The target is ribosomal RNA small subunit methyltransferase G from an unclassified Helicobacter, possibly a single domain of it.

Target sequence: MKLLSYIKLLLEWNKTHNLSGNLSLDDLKKQVLASIYPRHKLAPFKTCVDIGSGAGLPAVPLAITFPKSKFYLVEPRLKRVSFLNYIKLKLGLDNVSIFQKRIEECEFKDIDLITSRAVGSLELILELSKDIASKDTNYLLYKSKDYEVKDLKASFAIKKCDFTYVYFNKSARRMDV

Starting binder, 72 residues: SKAARAYWKEQKADLREFLRDLREFLRDLEANAGSKKTREIIKEVKELMKETREILAEVKAADAADADDDDD

Structure prediction before any mutation:
Amino acid sequence: MKLLSYIKLLLEWNKTHNLSGNLSLDDLKKQVLASIYPRHKLAPFKTCVDIGSGAGLPAVPLAITFPKSKFYLVEPRLKRVSFLNYIKLKLGLDNVSIFQKRIEECEFKDIDLITSRAVGSLELILELSKDIASKDTNYLLYKSKDYEVKDLKASFAIKKCDFTYVYFNKSARRMDV
Amino acid sequence: SKAARAYWKEQKADLREFLRDLREFLRDLEANAGSKKTREIIKEVKELMKETREILAEVKAADAADADDDDD
Repeated sequence: MKLLSYIKLLLEWNKTHNLSGNLSLDDLKKQVLASIYPRHKLAPFKTCVDIGSGAGLPAVPLAITFPKSKFYLVEPRLKRVSFLNYIKLKLGLDNVSIFQKRIEECEFKDIDLITSRAVGSLELILELSKDIASKDTNYLLYKSKDYEVKDLKASFAIKKCDFTYVYFNKSARRMDV
Repeated sequence: SKAARAYWKEQKADLREFLRDLREFLRDLEANAGSKKTREIIKEVKELMKETREILAEVKAADAADADDDDD
């Protein structure tokens, strides 16, 4: 129910703002599927920070399918935050909190899971999140379909749904030199 | 142990709830199937459901193994 309602709200948003060219309903359904595709492979977590949440992909579909986990959506742009707050209210997402900030301005501690889509390089994401992550923090990154995983001991790297999903623990990211 | 059984119970419940969400999504896709893109999405949802059932089976097997250890 809530996944389908989110798709409808996202379709209305895209039509009204024309931000990504006219994405069809099928394109948005595919984006929602892509957001939740790795869900069954994730270790349990209580808290998640999503860096650069945009219109809610991947974080809103994840939050809908993980109703017992807390999701902190970090997005600096006002129009996007306004839409995210509207979604939260409309869908009753009590497990979602939205922060109009850059991630480096946030004071989260000991976050279990960090998610990101379309935010810079792996190195940038790790730098931006260094103060909110602990040794037990896992990352789930939605990289381009052509992304090549190098010098990272990922728990998995899966090419599906036009993404490369990269899932790894902060402590396991050492590189052989 | 009792902690391990509580963990497996929680994981089983979690995966079953996810499968219900996927069935609902699939039902809507099938009710509105008319395009090649929608049929492709249906195939991917069915694959995700299959993978989720496989993980659920592994969780059930792990739970059963812990129950056998507790018979000591």

The binder lays two helices against a mostly helical surface. On the first, F18 rests against target I36, R39, H40 and T65, and F25 against target L4, I7, K29 and L33. The second runs from target D26 to H40. Mutations always refer to the binder, and the reference is the best design so far. All structures and binding effects here are model predictions, not experimental findings.

Problem. Would F18D change predicted binding relative to the reference?

Solution. Yes, it is far weaker. A small charged group replaces the first-helix ring beside target I36, R39, H40 and T65, and no reliable pose emerges. Burying a carboxylate there may be costly.

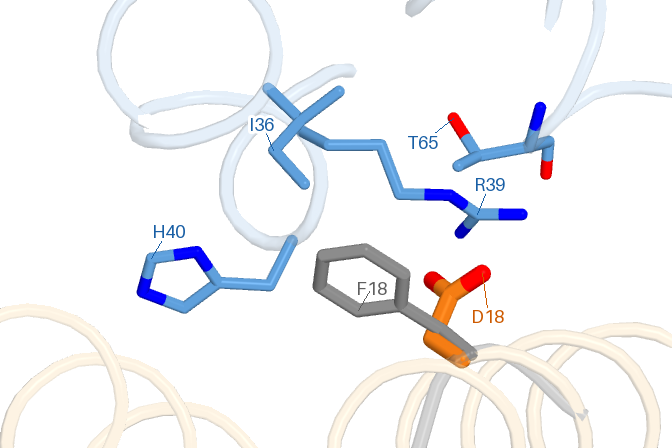
F18D overlaid on the reference pose near target I36, R39, H40 and T65, with the old side chain gray, the new orange and the target blue. Dashes in these pictures mark polar contacts in a single prediction; the text goes by what most predictions agree on, which may be fewer bonds.

Problem. Hypothetically, would L15F with E24S make binding worse or better?

Solution. Much worse in the model, which finds no convincing placement. L15 only grazes target H40, while E24 hydrogen-bonds to the backbone of target M1. Either added bulk or a shortened reach could be responsible.

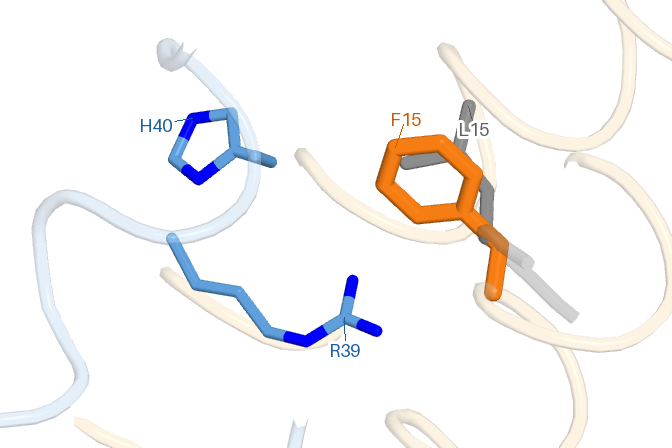
L15F near target R39 and H40.

Problem. Does D14Q reduce predicted affinity?

Solution. Yes, it seems to decrease, and the pose becomes uncertain. Neutral glutamine cannot reproduce D14's salt bridge with target R39, suggesting that the charge helps this design.

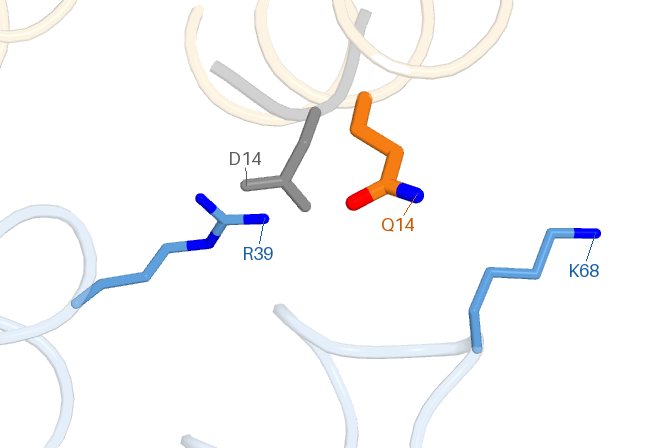
D14Q near target R39 and K68.

Problem. Would the F18I, E44R variant be expected to outcompete the reference?

Solution. No, plausibly it would lose badly. The ring at 18 becomes a branched chain, the second-helix charge beside target L33 reverses, and no dependable pose remains. The two effects cannot be separated.

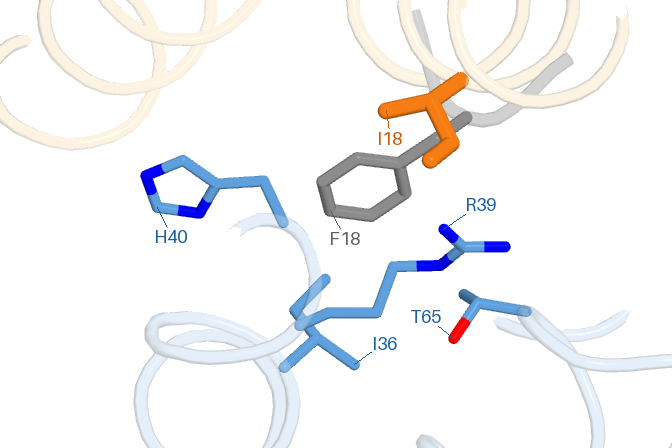
F18I overlaid on the reference pose near target I36, R39, H40 and T65.

Problem. Would F25V leave the modelled binding any different?

Solution. Yes, far weaker, with no trustworthy pose. Valine is probably too short to span the greasy patch formed by target L4, I7, L33 and the stem of K29.

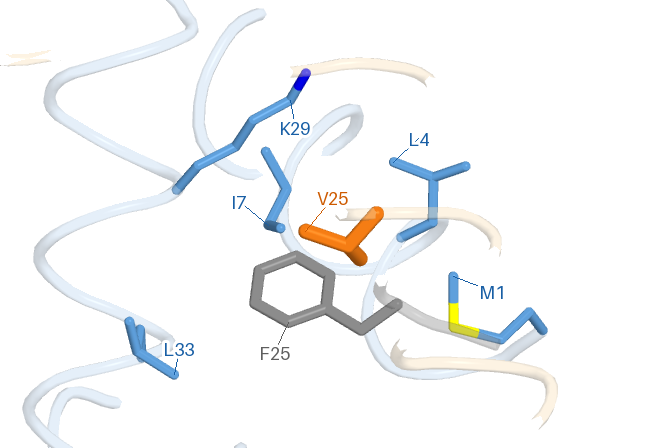
F25V near target M1, L4, I7, K29 and L33.

Problem. Would D14M with K37L be predicted to hurt binding or help it?

Solution. Hurt it greatly, leaving the placement unresolved. Both side chains lose their charge, ruling out salt bridges with target R39 and D27, though each loss's share is unknown.

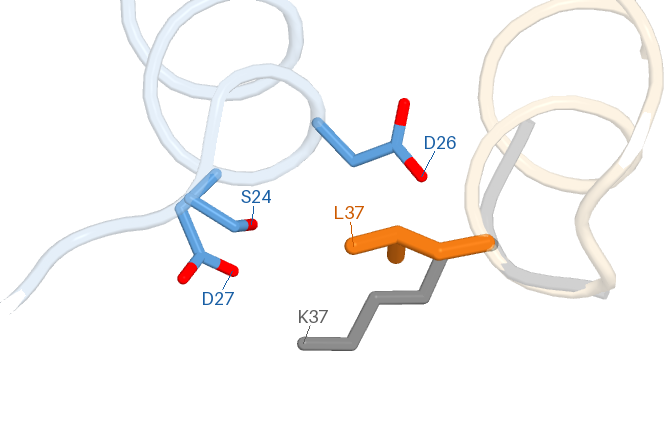
K37L overlaid on the reference pose near target S24, D26 and D27.

Problem. Does combining F18V, L22I and F25M lower computed affinity?

Solution. Yes, sharply, and no clear pose survives. Both first-helix rings disappear, and L22, which skims target I36, becomes beta-branched. Losing the ring at 25 may contribute, as F25V suggests.

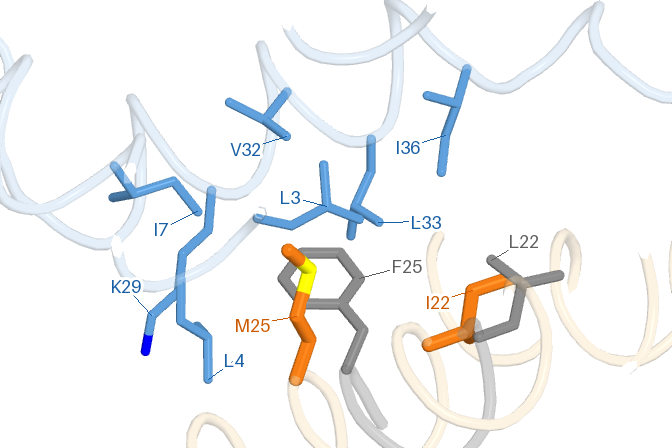
F25M and L22I near target L3, L4, I7, K29, V32, L33 and I36.

Problem. Would the F18M, D28E, T52I variant outcompete the reference in the model?

Solution. No, it would plausibly fall far behind. The changes are chemically mild, but they affect D28's salt bridge with target K29 and two residues touching target H40. Without a credible pose, the cause stays open.

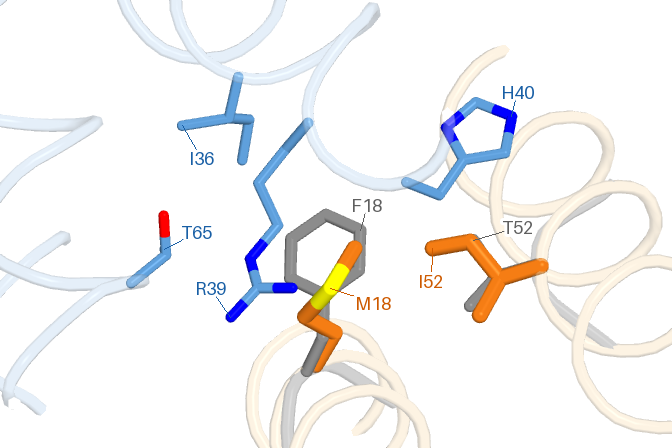
F18M and T52I overlaid on the reference pose near target I36, R39, H40 and T65.

Problem. Would D21H with T38I alter predicted binding?

Solution. Yes, it is far stronger, and this variant becomes the reference. D21 scarcely reaches target T65, whereas H21 lies against target I64. I38 trades a hydrogen bond to target D26 for packing on it. Binder D14 also switches its salt bridge from target R39 to K68. Closer packing may explain the gain, but neither mutation is tested alone.

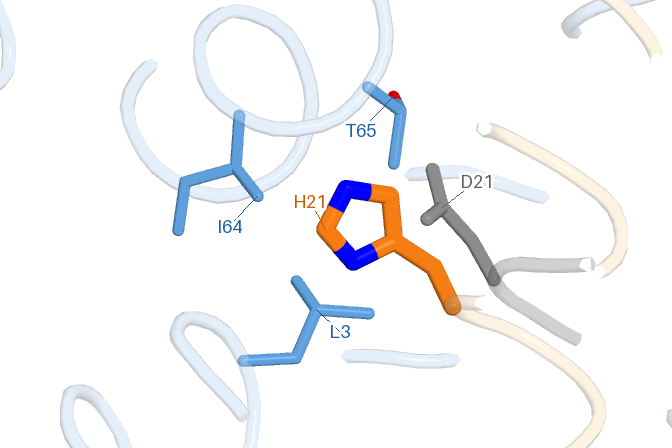
D21H near target L3, I64 and T65.

Problem. Hypothetically, would L29I with E51Q worsen or improve binding?

Solution. The model says much worse. I29 still meets target K29, but Q51 loosens its contact with target H40, and binder F25 and I41 lose target V32 and K29, respectively. These modest shifts do not fully explain the drop.

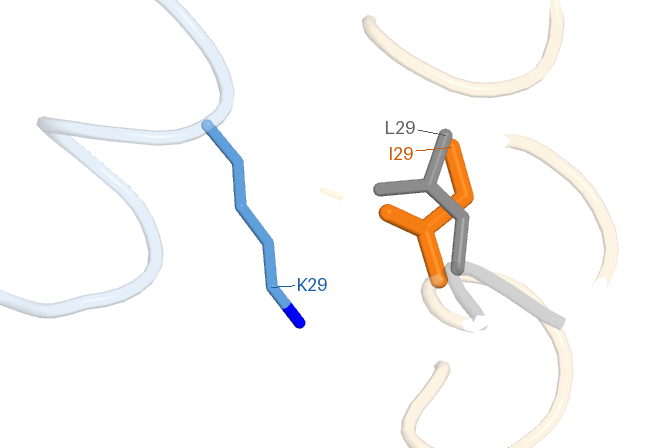
L29I near target K29.

Problem. Do L15M, F18S and L22P together reduce predicted affinity?

Solution. Yes, steeply, with no settled pose. All three face the target stretch from I36 to H40. Proline tends to break helices, making L22P a suspect, though not an isolated one.

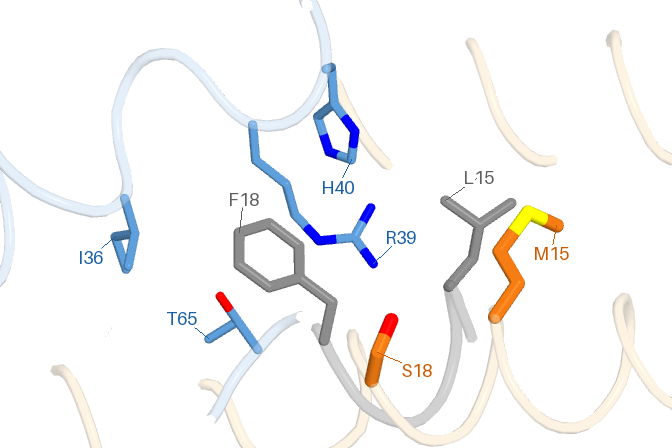
F18S and L15M overlaid on the reference pose near target I36, R39, H40 and T65.

Problem. Would the E10K, E24Y, S35Y variant be expected to beat the reference?

Solution. No, plausibly it would lose heavily. K10 gives up a salt bridge with target K68, Y24 touches target M1 without the backbone hydrogen bond, and Y35, in the loop, loses its hydrogen bond to target D26. The polar losses probably add up.

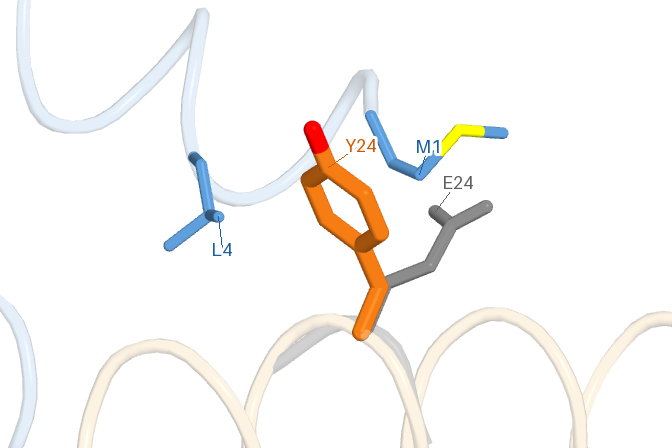
E24Y near target M1 and L4.

Problem. Would Q11R, K37V and I41L together change modelled binding?

Solution. Yes, it is stronger, and all three carry forward. Q11 has no lasting target contact, but the longer R11 hydrogen-bonds to the backbone of target H40. V37 stays on target D26 while surrendering the D27 salt bridge, and L41 stays on target K29 and K30. Binder D14 returns to target R39. The added reach may help, but the credit belongs to the set.

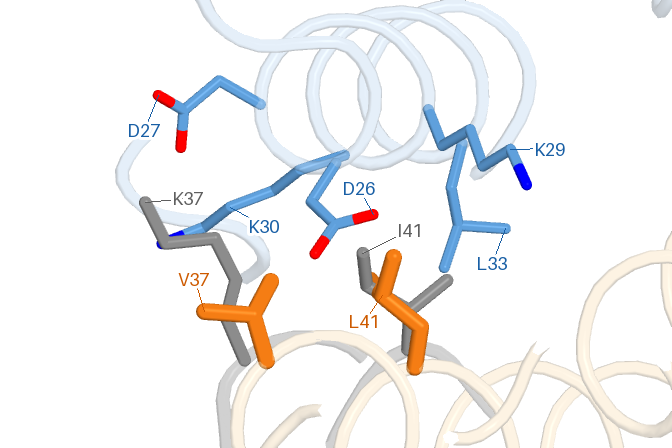
I41L and K37V near target D26, D27, K29, K30 and L33.

Problem. Would E17D, E24N and I38L make predicted binding worse or better?

Solution. Neither, so the reference stays. The shorter D17 and N24 draw back from target P67 and M1, and binder H21 leaves target I64, while L38 still covers target D26. These contacts appear to allow some slack.

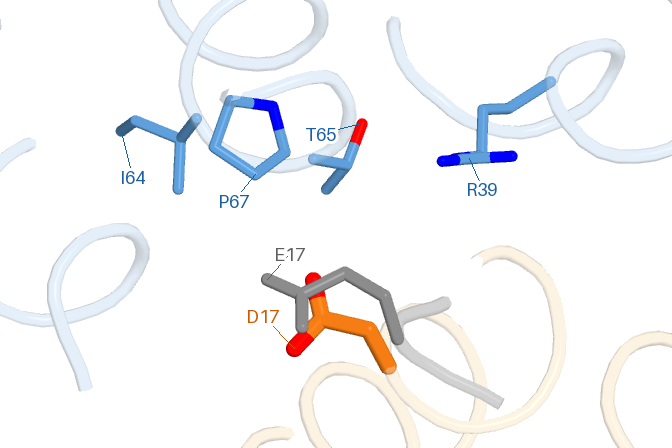
E17D near target R39, I64, T65 and P67.

Problem. Does L15I reduce computed affinity?

Solution. No, it seems steady, and L15 is retained. Binder residues 15, 11 and 52 all lose contacts with target H40, while F18 gains target T65. Apparently those H40 contacts are not essential.

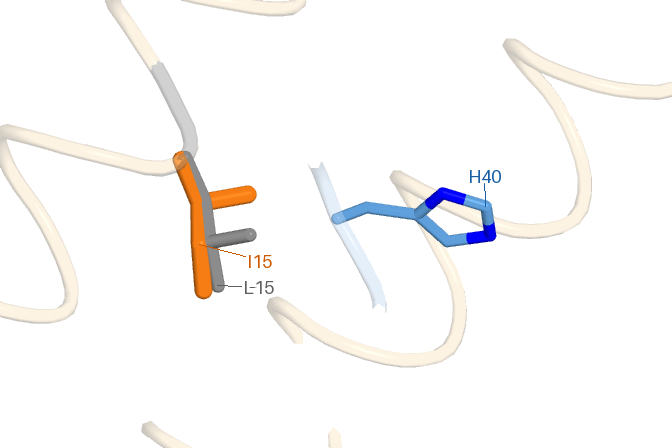
L15I near target H40.

Problem. Would the F18W, L22F variant outcompete the reference in the model?

Solution. No, plausibly it would lose by a wide margin. Two neighbouring side chains grow beside target I36, and no reliable pose is found. Crowding is a reasonable guess.

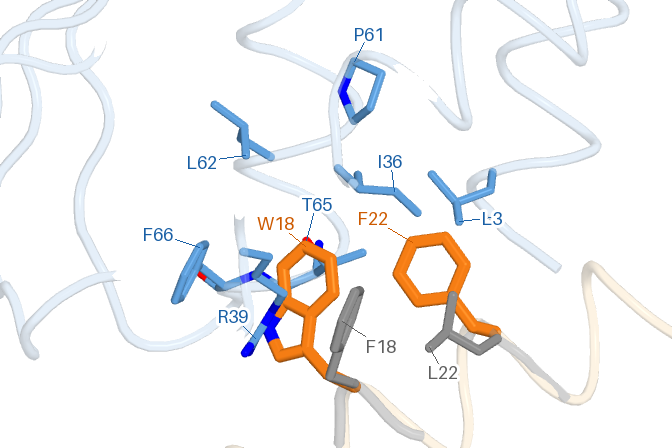
F18W and L22F overlaid on the reference pose near target L3, I36, R39, P61, L62, T65 and F66.

Problem. Would E51D leave predicted binding any different?

Solution. No, essentially the same, and E51 stays. The shorter acid loses the hydrogen bond to target H40, which suggests this second-helix bond contributes little.

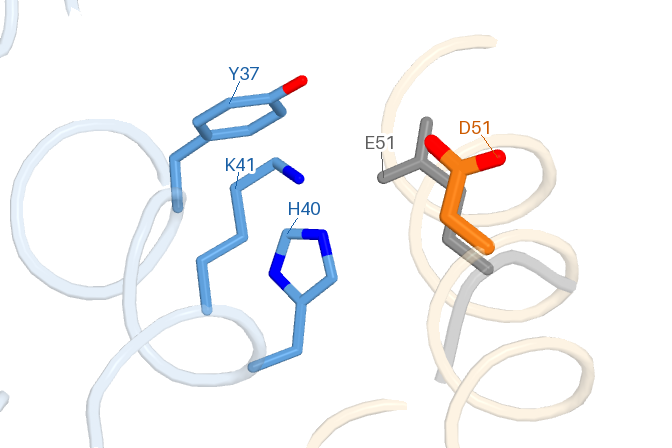
E51D near target Y37, H40 and K41.

Problem. Hypothetically, would F18G make binding worse or better?

Solution. Better in the model, making this the reference. Glycine gives up the ring's packing on target I36, R39 and H40, only brushing R39. Binder D14 loses its salt bridge but gains contact with target F66. The contacts do not explain the improvement well. Removing the side chain may let the helix settle differently, in a way that could depend on the mutations already adopted.

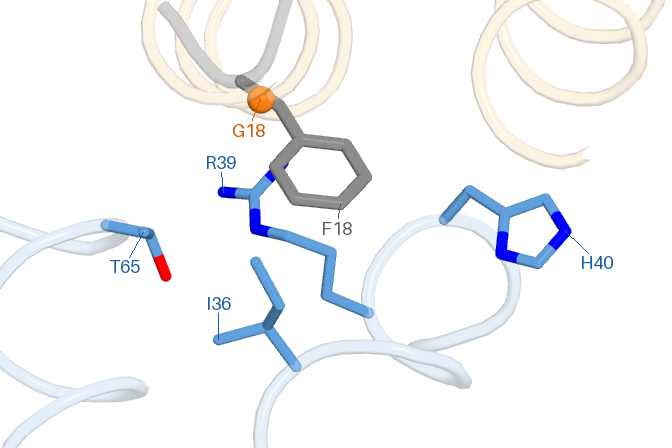
F18G near target I36, R39, H40 and T65.

The best design carries Q11R, F18G, D21H, K37V, T38I and I41L. It has a confidently modelled interface and is predicted to bind far better than the start.

Final sequence: SKAARAYWKERKADLREGLRHLREFLRDLEANAGSKVIRELIKEVKELMKETREILAEVKAADAADADDDDD

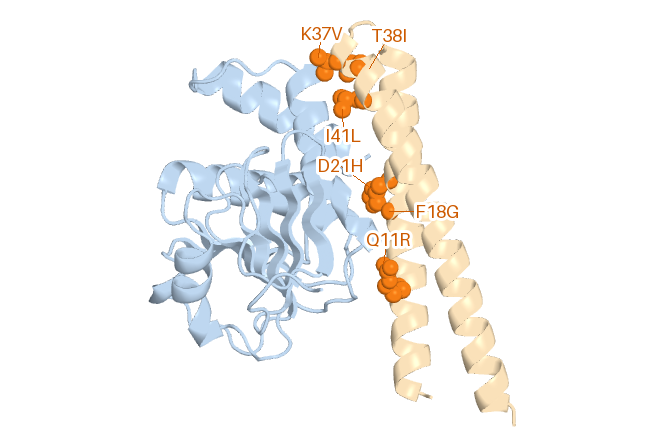
The final complex, with the target pale blue, the binder pale orange and side chains that differ from the start as orange spheres.

The predictions favor a large hydrophobic side chain, F25, over target L4, K29 and L33. They also favor H21 near target L3, I64 and T65, aliphatic residues at 37, 38 and 41 along target D26 to L33, and a long hydrogen-bond donor at 11 reaching the backbone of target H40, although these arrive in groups. Binder L48 stays on target Y37 and H40, and polar anchors persist from binder D14, E24, D28, S35 and E47 to target R39, M1, K29, D26 and K160, respectively.

At position 18, glycine is preferred to phenylalanine in the improved design, while every other replacement tried fares badly, mostly alongside other mutations. Conservative changes at 15, 17, 38 and 51 can be tolerated. The predictions argue against shrinking F25, neutralizing D14, placing an acid at 18, enlarging 18 and 22 together, or removing several polar anchors at once.